User: A glutamine sits amid hydrophobic side chains on a helix of HigB1, a probable endoribonuclease from Mycobacterium tuberculosis. How does this antibody Fv meet that surface?

Target: MPPPDPAAMGTWKFFRASVDGRPVFKKEFDKLPDQARAALIVLMQRYLVGDLAAGSIKPIRGDILELRWHEANNHFRVLFFRWGQHPVALTAFYKNQQKTPKTKIETALDRQKIWKRAFGDTPPI

Starting Fv: VH: QVQLVQSGAEVKKPGASVKVSCKASGYTFTDYLINWMRQAPGQGLEWMGWILPKKGRTKYADKFQGRVTFTLDTSISTAYMELSRLRSDDTAVYYCARGDFPTSYPFDYWGQGTLVTVSS VL: DVVMTQSPLSLPVTLGQPASISCRSSQSENSVLIEFFLHWYLQKPGQSPQLLIYKVSNRFSGVPDRFSGSGSGTDFTLKISRVEAEDVGVYYCMQNLNGISTFGQGTKLEIK

The two are predicted to dock like this:
Amino acid sequence: MPPPDPAAMGTWKFFRASVDGRPVFKKEFDKLPDQARAALIVLMQRYLVGDLAAGSIKPIRGDILELRWHEANNHFRVLFFRWGQHPVALTAFYKNQQKTPKTKIETALDRQKIWKRAFGDTPPI
Amino acid sequence: QVQLVQSGAEVKKPGASVKVSCKASGYTFTDYLINWMRQAPGQGLEWMGWILPKKGRTKYADKFQGRVTFTLDTSISTAYMELSRLRSDDTAVYYCARGDFPTSYPFDYWGQGTLVTVSS
Amino acid sequence: DVVMTQSPLSLPVTLGQPASISCRSSQSENSVLIEFFLHWYLQKPGQSPQLLIYKVSNRFSGVPDRFSGSGSGTDFTLKISRVEAEDVGVYYCMQNLNGISTFGQGTKLEIK
């Protein structure tokens, strides 16, 4: 039996309401400026290998985590949760305030429920 | 003047193992991944996996999981790929290439390739 | 598993004429990020592959401006505006999203 692969990692999934659903997360992510999208993508990849600086991720509510990047006072966020080993990106947005808006948190919680209903509470084996 | 220099051609019998080296120069070895690819005669490129020198983490393509092992000697800026239980269809040119996983920078510099021939 | 499908697989071209190569990703749900991880390589006869275009449309250092890349979503294209003799070889698209790399089958460009 081969030894376990110590570099095994999950892959990013992106919110849609069903298997054939619209690419809701992509639409939101594509509205962000080019520099913010590039930076968030680097952080997403670093997350997969456990190579994020402290403060790049913040717990928000329940199982919802926030991936964080900013330039000056322009703050860019991805809310996600861990679905087994897979991070699922639920919503992406800009804010010009430090505090994450309640409506974005509520959207992420609702989308997490929709995802689990459509794809299961844990990823298939 | 980034350069990746690989070890020489090998001839092996089925069931044996081969270990190919890839010596890097011209950059900070621990800042980049080393990727391994192969190309069977007349065929396309096939990714085998990578090793991250900074953390020693590896990723193996599913096809090679359990037969391939990547290792390093950071003191001489060298990566190694060992493929075990060789079969005749493992005959290929094996390449190393550097990459930068988090920034999406692709395989920008490649080694010259190492022919491994597996025959009875 | 992402599959990258190239078309055509064989591309005979008259010198000085344009050439176009398509690359399609099998997984539309990953289209959010794949545009940031789509690259093109040329392998000239007897040589190692060399990077031509990275992140869809960026020419690598030293690559002539007759090479251009475009595309979005799951569909990507490499174009050569006027083929020269030195462009002979096999062209590969490659994606490396999530640290997993997949090459297309290759497109062999030949001068006819």
């Amino acid at each position: 039996m081969p030894p376990p692969d110590p570099a095994a990692m999950g892959t990013w999934k992106f919110f849609r309401a069903s298997v054939d659903g619209r690419p809701v997360f992509k639409k939101e992510f594509d509205k962000l400026p080019d520099q913010a999208r590039a930076a968030l993508i680097v952080l997403m990849q670093r997350y997969l290998v456990g190579d994020l600086a402290a403060g790049s991720i913040k717990p928000i509510r329940g199982d919802i985590l926030e991936l964080r990047w900013h330039e000056a006072n322009n703050h860019f966020r991805v809310l996600f949760f861990r679905w087994g080993q897979h991070p699922v990106a639920l919503t992406a947005f800009y804010k010009n305030q430090q505090k994450t808006p309640k409506t974005k948190i509520e959207t992420a919680l609702d989308r997490q429920k929709i995802w689990k209903r459509a794809f299961g509470d844990t990823p298939p084996i | 003047q980034v350069q990746l220099v690989q070890s020489g051609a090998e001839v092996k019998k089925p069931g044996a193992s081969v270990k190919v080296s890839c010596k890097a120069s011209g950059y900070t070895f621990t800042d980049y991944l080393i990727n391994w690819m192969r190309q069977a005669p007349g065929q396309g490129l096939e990714w085998m996996g990578w090793i991250l020198p900074k953390k020693g983490r590896t990723k193996y393509a599913d096809k090679f999981q359990g037969r391939v092992t990547f290792t390093l000697d950071t003191s001489i800026s060298t990566a190694y790929m060992e493929l075990s239980r060789l079969r005749s269809d493992d005959t290929a040119v094996y390449y190393c290439a550097r990459g930068d996983f988090p920034t999406s920078y692709p395989f920008d510099y490649w080694g010259q390739g190492t022919l491994v021939t597996v025959s009875s | 598993d992402v599959v990258m499908t190239q078309s055509p697989l064989s591309l005979p071209v008259t010198l000085g004429q344009p050439a176009s190569i398509s690359c399609r990703s099998s997984q539309s749900e990953n289209s959010v990020l794949i545009e940031f991880f789509l690259h093109w390589y040329l392998q000239k006869p007897g040589q190692s592959p060399q990077l031509l275009i990275y992140k869809v449309s960026n020419r690598f250092s030293g690559v002539p401006d007759r090479f251009s890349g475009s595309g979005s979503g799951t569909d990507f294209t490499l174009k050569i505006s006027r083929v020269e003799a030195e462009d002979v070889g096999v062209y590969y698209c490659m994606q490396n999203l999530n640290g997993i790399s997949t090459f297309g089958q290759g497109t062999k460009l030949e001068i006819k």

Model: That glutamine is Gln45. The light chain (LC) covers nearby Ile41 and reaches Phe14 and Phe29, while the heavy chain (HC) meets Arg46, Val49 and Asp51. Binder residues carry HC or LC, unprefixed residues are the target's, and numbering is sequential along each chain. All structures and outcomes here are computed, with no experimental confirmation. Each variant is compared with the template, the best design so far.

User: Do HC Phe101Ile and LC Gly99Ala make this a better binder?

Model: Yes, they are predicted to, and both enter the template. In CDR-H3, the phenylalanine lies against Gln45 and Val49, whereas the smaller isoleucine rests on Arg46. In CDR-L3, the alanine brushes Gln45 and Val49, where glycine grazes Met9 and Gln45. The pair may fit the helix more comfortably, but neither can be credited alone.

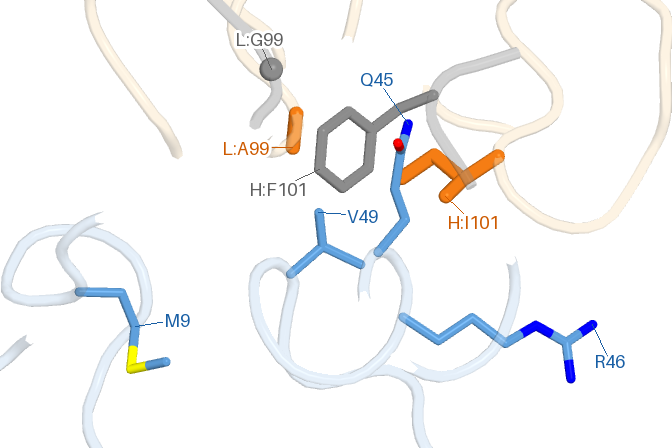
HC Phe101Ile and LC Gly99Ala, with old side chains gray, new ones orange, and target Met9, Gln45, Arg46 and Val49 blue. Dashes in these pictures mark polar contacts in a single prediction; a bond that most other predictions lack is treated as absent in the text.

User: Predict which way HC Trp50Ser, HC Ile101Tyr and LC Phe37Glu shift affinity.

Model: Downward; predicted affinity drops. Serine cannot replace the tryptophan's packing against Pro6 and Val49, and glutamate trades a ring lying on Ile41 and Gln45 for a hydrogen bond to Gln45. The tyrosine leaves Arg46 for Val49 and a hydrogen bond to Asp51 as the Fv shifts. Lost hydrophobic cover probably outweighs the new bonds.

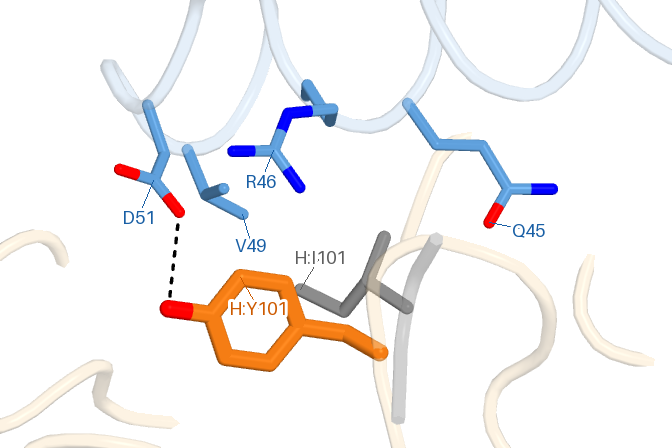
HC Ile101Tyr beside target Gln45, Arg46, Val49 and Asp51.

User: True or false: with LC Phe36Leu and LC Phe37Asp, the Fv no longer binds as well as the template.

Model: True, it is predicted to bind less well. The leucine keeps Ile41 but gives up Arg37 and Ala38, and the aspartate hydrogen-bonds to Gln45 without covering Ile41. LC Leu33 also loses Phe14 and Phe29, suggesting that the two rings together help seat CDR-L1.

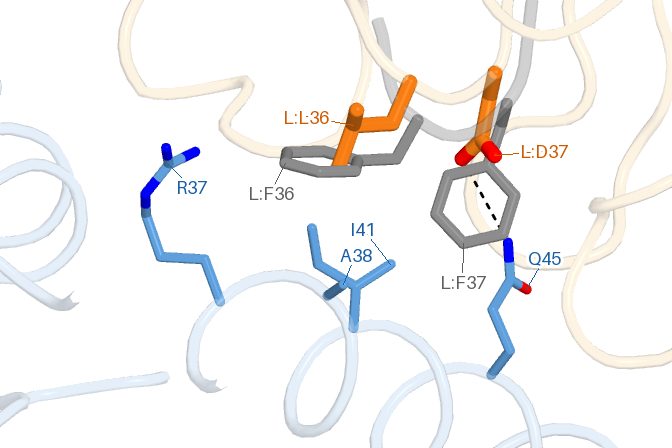
LC Phe36Leu and LC Phe37Asp with target Arg37, Ala38, Ile41 and Gln45.

User: Does the variant with HC Trp50Tyr, HC Thr58Met and HC Ile101Phe show enhanced affinity?

Model: No, computed affinity is diminished. Tyrosine only skims Met9 and Val49, where the larger tryptophan presses on Pro6 and Val49. Methionine loses the threonine's faint touch on Pro6 and Ala7, and phenylalanine exchanges Arg46 for Val49 and Asp51. The Fv moves, and the salt bridge from HC Lys54 to Asp51 breaks.

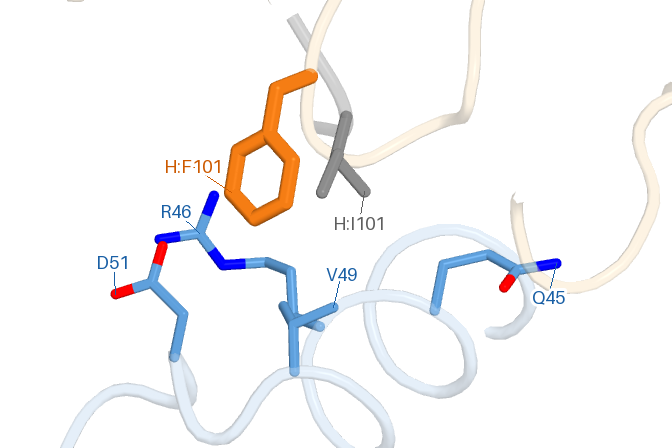
HC Ile101Phe near target Gln45, Arg46, Val49 and Asp51.

User: Does HC Thr58Tyr alone make a better binder?

Model: No, it is predicted to be about the same, so the template stays. The ring settles against Pro6, which threonine hardly reaches, but HC Arg57 loses its own contact there. One CDR-H2 contact seems simply to replace another.

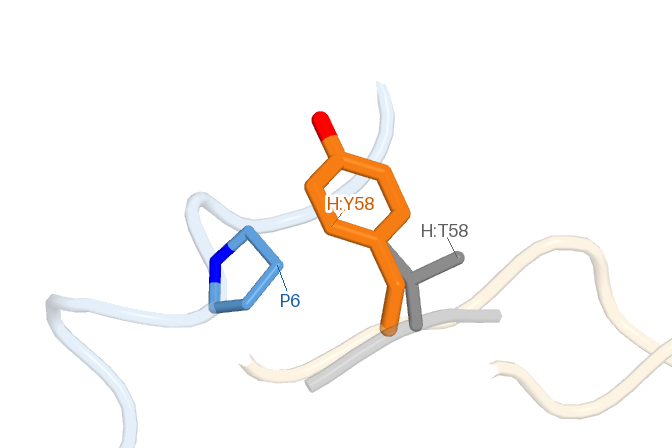
HC Thr58Tyr next to target Pro6.

User: In which direction do LC Leu33Asn and LC Phe37Tyr move affinity?

Model: Neither; predicted affinity is essentially unchanged. Asparagine gives up the leucine's packing on Phe14, Phe29 and Ile41 for a hydrogen bond to Arg37, while tyrosine preserves the ring against Ile41 and Gln45. The Fv repositions and HC Arg57 gains a salt bridge to Asp5, which may help offset the lost packing.

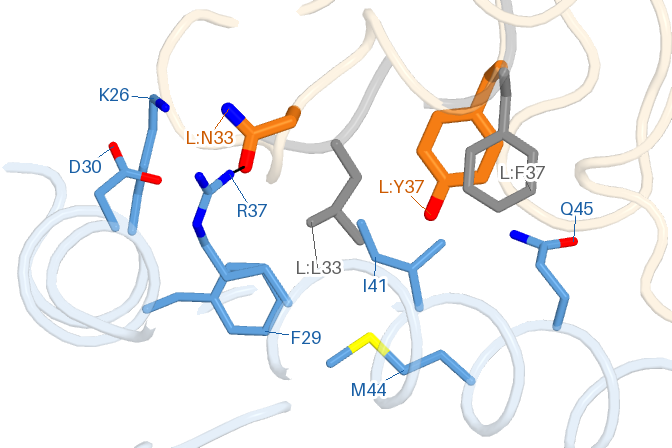
LC Leu33Asn and LC Phe37Tyr among target Phe29, Arg37, Ile41 and Gln45.

User: True or false: HC Leu52His leaves the Fv binding less well than the template.

Model: False; it is expected to bind just as well. Leucine leans on Asp51, while histidine only grazes it and Val49. Two neighbouring polar links, to Gly50 and Asp51, disappear, but new contacts elsewhere with Asp30, Val42 and Gln45 may compensate.

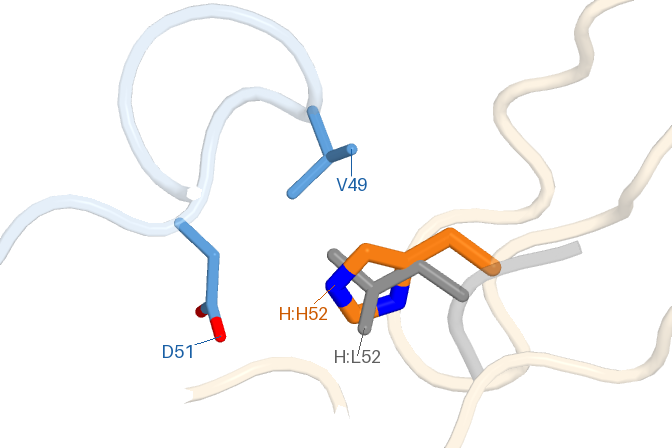
HC Leu52His with target Val49 and Asp51.

User: Does the LC Asn98Met variant show enhanced affinity over the template?

Model: No, modelled affinity is diminished. The CDR-L3 asparagine sits against Thr11 and Leu48 and hydrogen-bonds to the Trp12 backbone. Methionine loses that bond, though it adds packing on Trp12, Phe14 and Met44 and a backbone bond to Gln45. A small polar group may suit this loop's backbone better, but the contacts alone do not settle it.

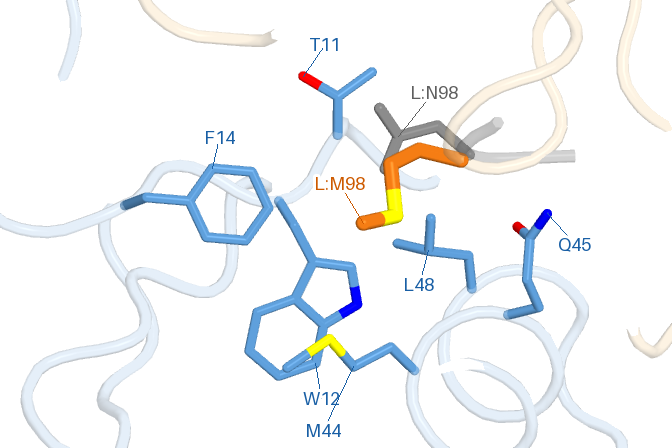
LC Asn98Met among target Thr11, Trp12, Phe14, Met44 and Leu48.

User: Do HC Ile101Lys and LC Asn98Tyr improve the binder?

Model: No, it is predicted to be far worse. Lysine loses the isoleucine's close fit on Arg46 and brings a positive charge toward that arginine. Tyrosine contacts Trp12 and Leu48 without the asparagine's hydrogen bond, and the Fv shifts. Either substitution, or both, could drive the large loss.

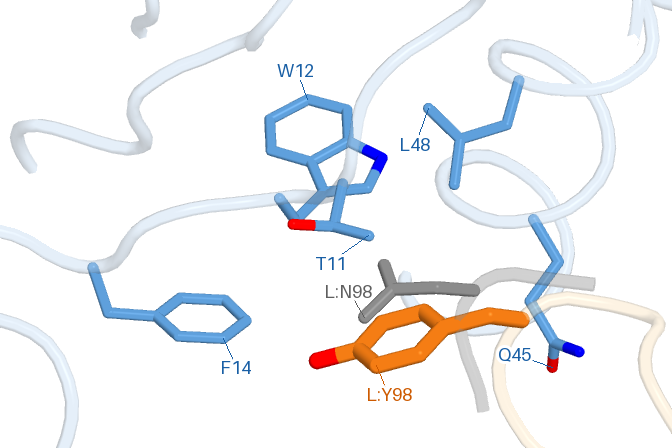
LC Asn98Tyr beside target Thr11, Trp12, Phe14 and Leu48.

User: Predict the shift in affinity with HC Leu52Met, LC Glu29Gln and LC Asn98Tyr.

Model: Downward; affinity is expected to drop. Methionine meets Val49 instead of Asp51, and glutamine lies closer against Arg16 than glutamate does. Tyrosine again lacks the bond to Trp12, and it now rests on Phe14 while LC Leu33 loses that contact, so its bulk may displace a useful neighbour.

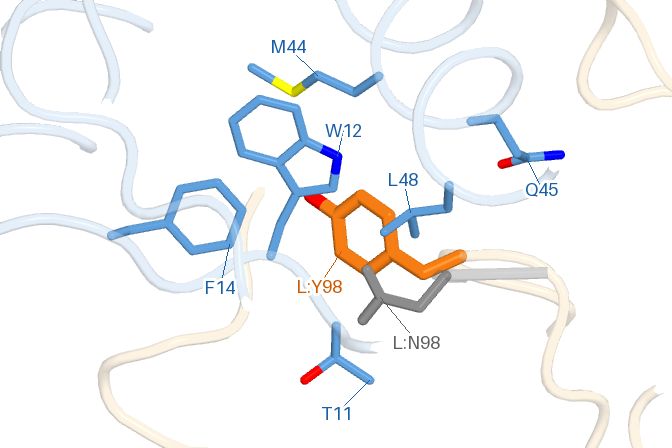
LC Asn98Tyr with target Trp12, Phe14, Met44 and Leu48.

User: True or false: with HC Ile101Thr and LC Asn98Glu, binding falls short of the template's.

Model: True, predicted binding is weaker. Threonine touches Val49 instead of Arg46. Glutamate keeps the asparagine's contacts, including the Trp12 backbone bond, so that bond is no guarantee. The Fv moves and CDR-L1 loses contacts with Phe29 and Arg37. A charge beside hydrophobic Leu48 may also be costly.

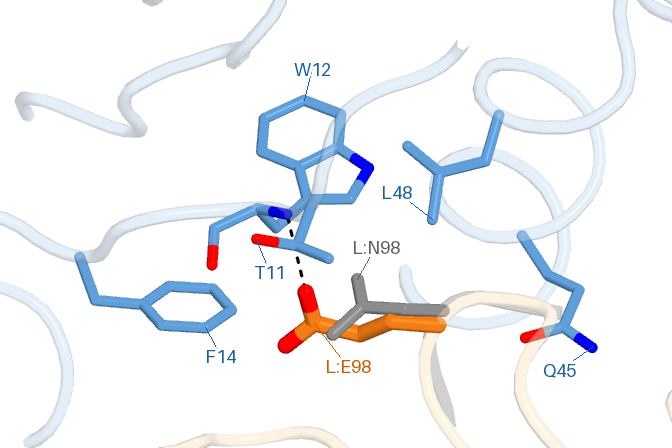
LC Asn98Glu near target Thr11, Trp12, Gln45 and Leu48.

User: Is affinity enhanced in the variant with HC Ile101Leu, LC Glu29Leu and LC Asn30Asp?

Model: No, it is diminished in the prediction. HC Leu101 meets Asp51 rather than Arg46. In CDR-L1, two marginal positions engage more: LC Leu29 lies on Arg16 and Val19, and LC Asp30 forms salt bridges with Lys13 and Arg16. Surface salt bridges often gain little over water, and these may not repay the lost packing on Arg46 and, through LC Phe36, on Arg37.

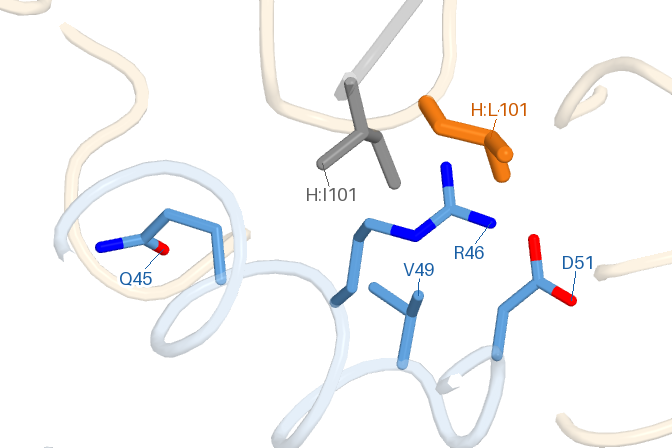
HC Ile101Leu beside target Gln45, Arg46, Val49 and Asp51.

User: Does HC Arg57Ile make this a better binder?

Model: No, a worse one is predicted. Arginine spans Pro6 and Gly50, whereas the short, branched isoleucine reaches only Pro6. Across the interface, LC Phe36 loses Arg37. As this substitution stands alone, it suggests that arginine's length or charge suits these target loops.

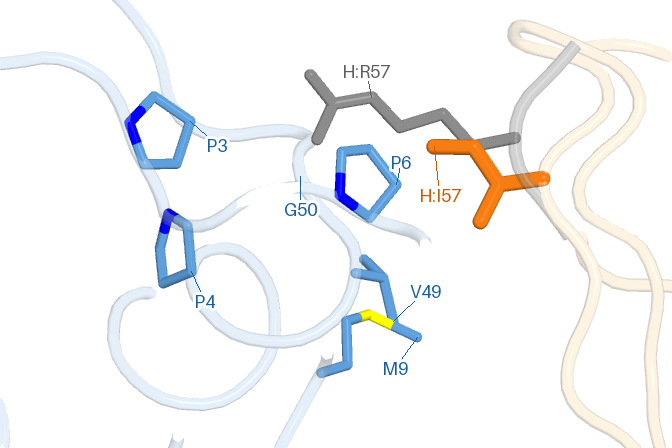
HC Arg57Ile with target Pro6, Met9, Val49 and Gly50.

User: Which way does affinity go with HC Leu52Asn, LC Phe37Ile and LC Asn98Trp?

Model: Neither way; computed affinity holds about level. HC Asn52 swaps packing on Asp51 for a hydrogen bond to the Val49 backbone, and isoleucine loses the ring's hold on Ile41 and Gln45. With the Fv repositioned, tryptophan lacks the Trp12 bond but spreads over Thr11, Trp12, Phe14, Met44, Gln45 and Leu48, perhaps making up for the missing ring.

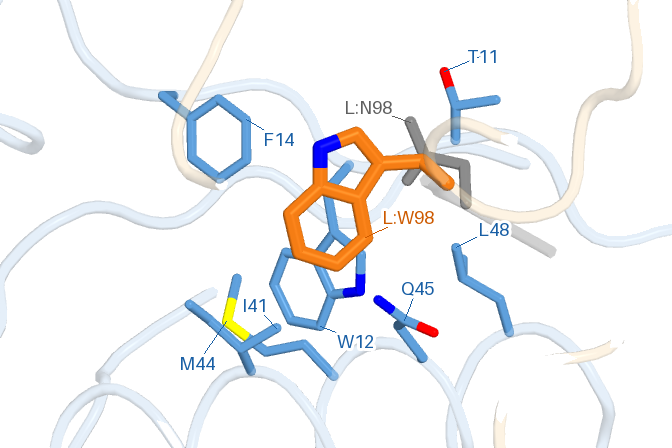
LC Asn98Trp among target Trp12, Phe14, Met44, Gln45 and Leu48.

User: True or false: HC Lys59Val, LC Asn30Met and LC Asn98Leu weaken binding.

Model: True, according to the prediction. Valine sits more firmly on Met9 than lysine does, but methionine loses the faint touch of LC Asn30 on Trp12 and Phe14. Leucine leaves Thr11, Trp12 and Leu48 for Phe14, Ile41 and Met44. The Fv shifts and HC Lys54 loses its salt bridge to Asp51, so the added hydrophobic contact may come at the expense of the overall fit.

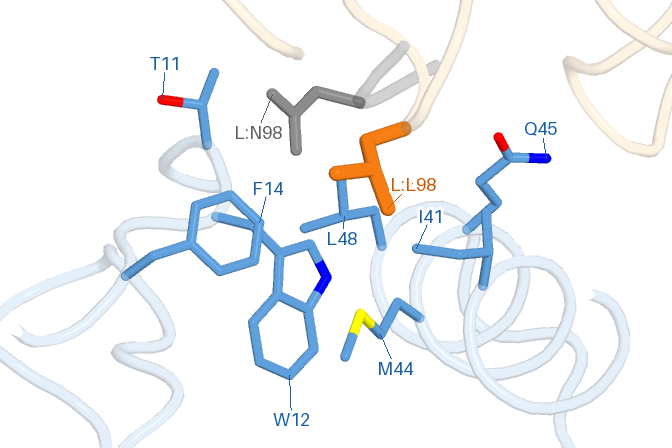
LC Asn98Leu near target Trp12, Phe14, Ile41, Met44 and Leu48.

User: Does the HC Tyr105Phe variant show enhanced affinity?

Model: Yes, predicted affinity is enhanced, and the substitution joins the template. The CDR-H3 tyrosine has no consistent target contact, whereas phenylalanine nestles against Gln45, Arg46 and Val49. The backbones of LC Asn96, LC Asn98 and LC Ala99 also gain hydrogen bonds to Gln45. Removing the hydroxyl probably lets the ring tuck in without burying an unpaired polar group.

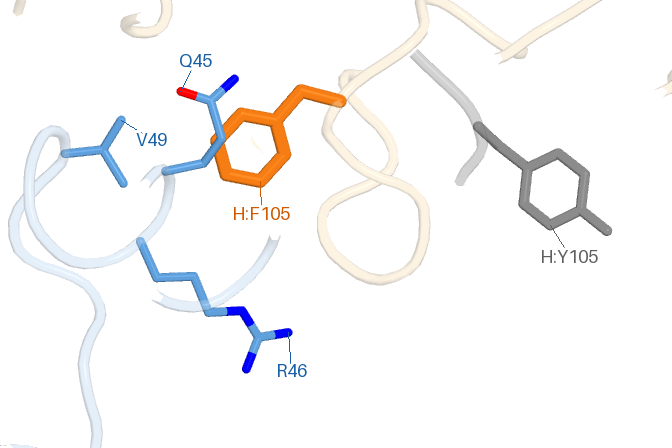
HC Tyr105Phe by target Gln45, Arg46 and Val49, with the old binder laid onto the new pose.

User: Do HC Ile101Thr, LC Val32Trp and LC Phe36Tyr make a better binder?

Model: Yes, a far better one is predicted, and all three enter the template. Valine touches only Lys26, while tryptophan also reaches Phe14 and Phe29, a plausible match of a broad ring to an aromatic patch. Threonine trades packing on Arg46 for a hydrogen bond to Asp51. Tyrosine keeps Ile41 and exchanges Phe29 and Arg37 for Ala38. The gain belongs to the set, and comes even though LC Asn98 loses its Trp12 bond.

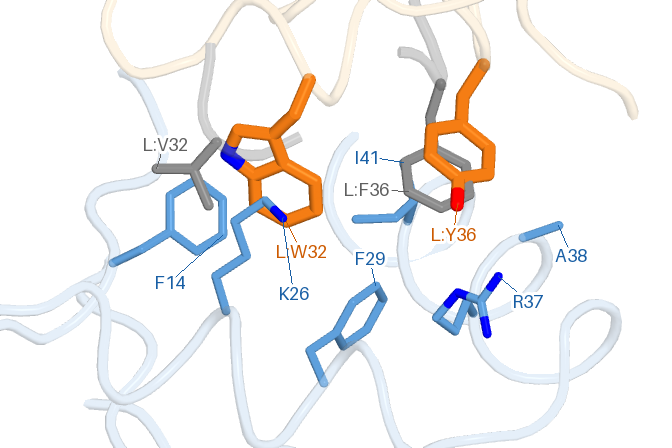
LC Phe36Tyr and LC Val32Trp with target Phe14, Lys26, Phe29, Ala38 and Ile41.

User: Predict the direction in which LC Asn30Pro shifts affinity.

Model: Neither direction; expected affinity is about the same, and the template stays. Proline loosens the asparagine's contact with Phe14. Links from LC Glu29 to Arg16 and HC Thr101 to Asp51 go, while LC Asn98 regains its Trp12 bond and HC Gln65 bonds to Asp5. These changes appear to cancel.

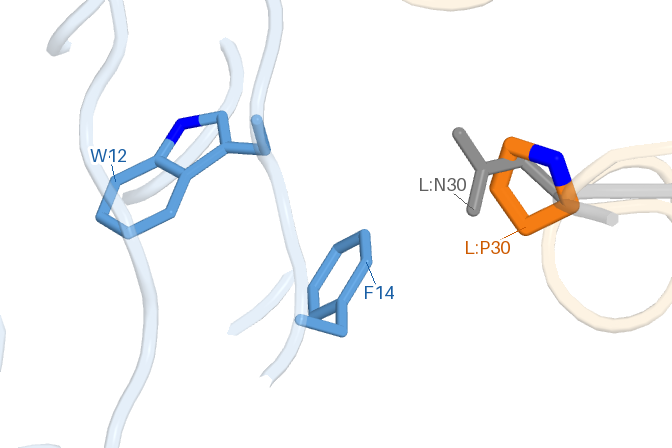
LC Asn30Pro beside target Trp12 and Phe14.

User: True or false: with HC Thr101Glu, the Fv no longer binds as well as the template.

Model: True, it is modelled to bind less well. Glutamate gains a salt bridge to Arg46 but replaces the hydrogen bond to Asp51 with a negative charge close to that aspartate. HC Phe105 also loses Arg46. Repulsion and disturbed packing probably outweigh the new pairing.

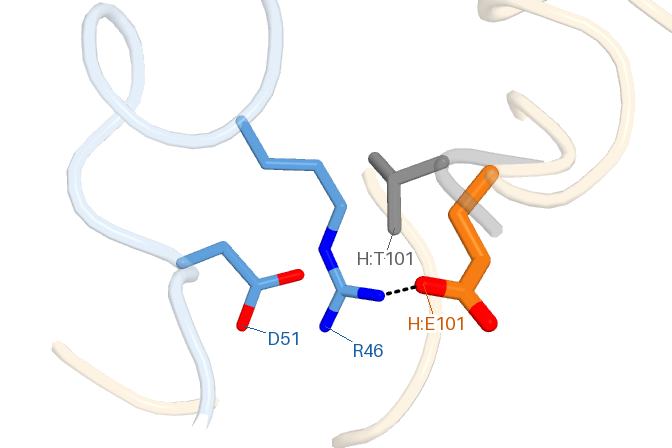
HC Thr101Glu with target Arg46 and Asp51.

User: Which design ranks best overall?

Model: The one carrying HC Phe101Thr, HC Tyr105Phe, LC Val32Trp, LC Phe36Tyr and LC Gly99Ala relative to the start. It is predicted to bind far better than the starting Fv, with a confidently modelled interface.

Its sequence: VH: QVQLVQSGAEVKKPGASVKVSCKASGYTFTDYLINWMRQAPGQGLEWMGWILPKKGRTKYADKFQGRVTFTLDTSISTAYMELSRLRSDDTAVYYCARGDTPTSFPFDYWGQGTLVTVSS VL: DVVMTQSPLSLPVTLGQPASISCRSSQSENSWLIEYFLHWYLQKPGQSPQLLIYKVSNRFSGVPDRFSGSGSGTDFTLKISRVEAEDVGVYYCMQNLNAISTFGQGTKLEIK

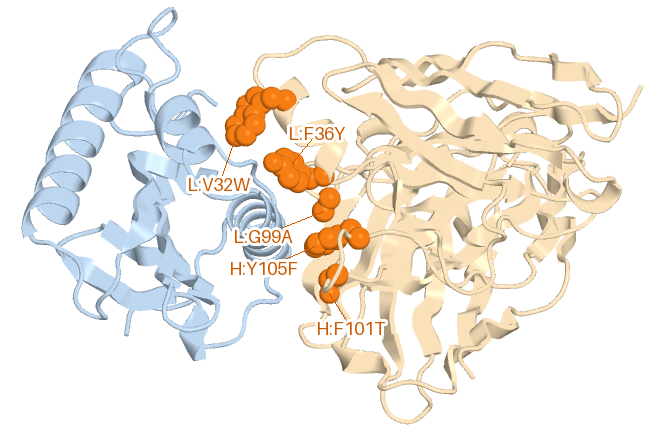
The whole final complex, with the target pale blue, the binder pale orange and side chains that differ from the start as orange spheres.

User: What does this target want from a binder?

Model: The predictions favor rings along the helix: HC Phe105, without a hydroxyl, over Gln45, Arg46 and Val49, and aromatics at LC 36 and LC 37 on Ile41. Gln45 takes hydrogen bonds from the CDR-L3 backbone. On one flank, the best design lays LC Trp32 across Phe14, Lys26 and Phe29. On the other, HC Trp50 and the long HC Arg57 cover Val49, while HC Lys54 and the small, neutral HC Thr101 pair with Asp51. Several of these preferences rest on combined substitutions.

The predictions disfavor charge at HC 101, isoleucine at HC 57, and combinations that shrink HC Trp50 or put an acid at LC 37. Asparagine is the safest choice at LC 98, beside Thr11 and Leu48: no variant replacing it comes out ahead, even when the new side chain touches more of the target.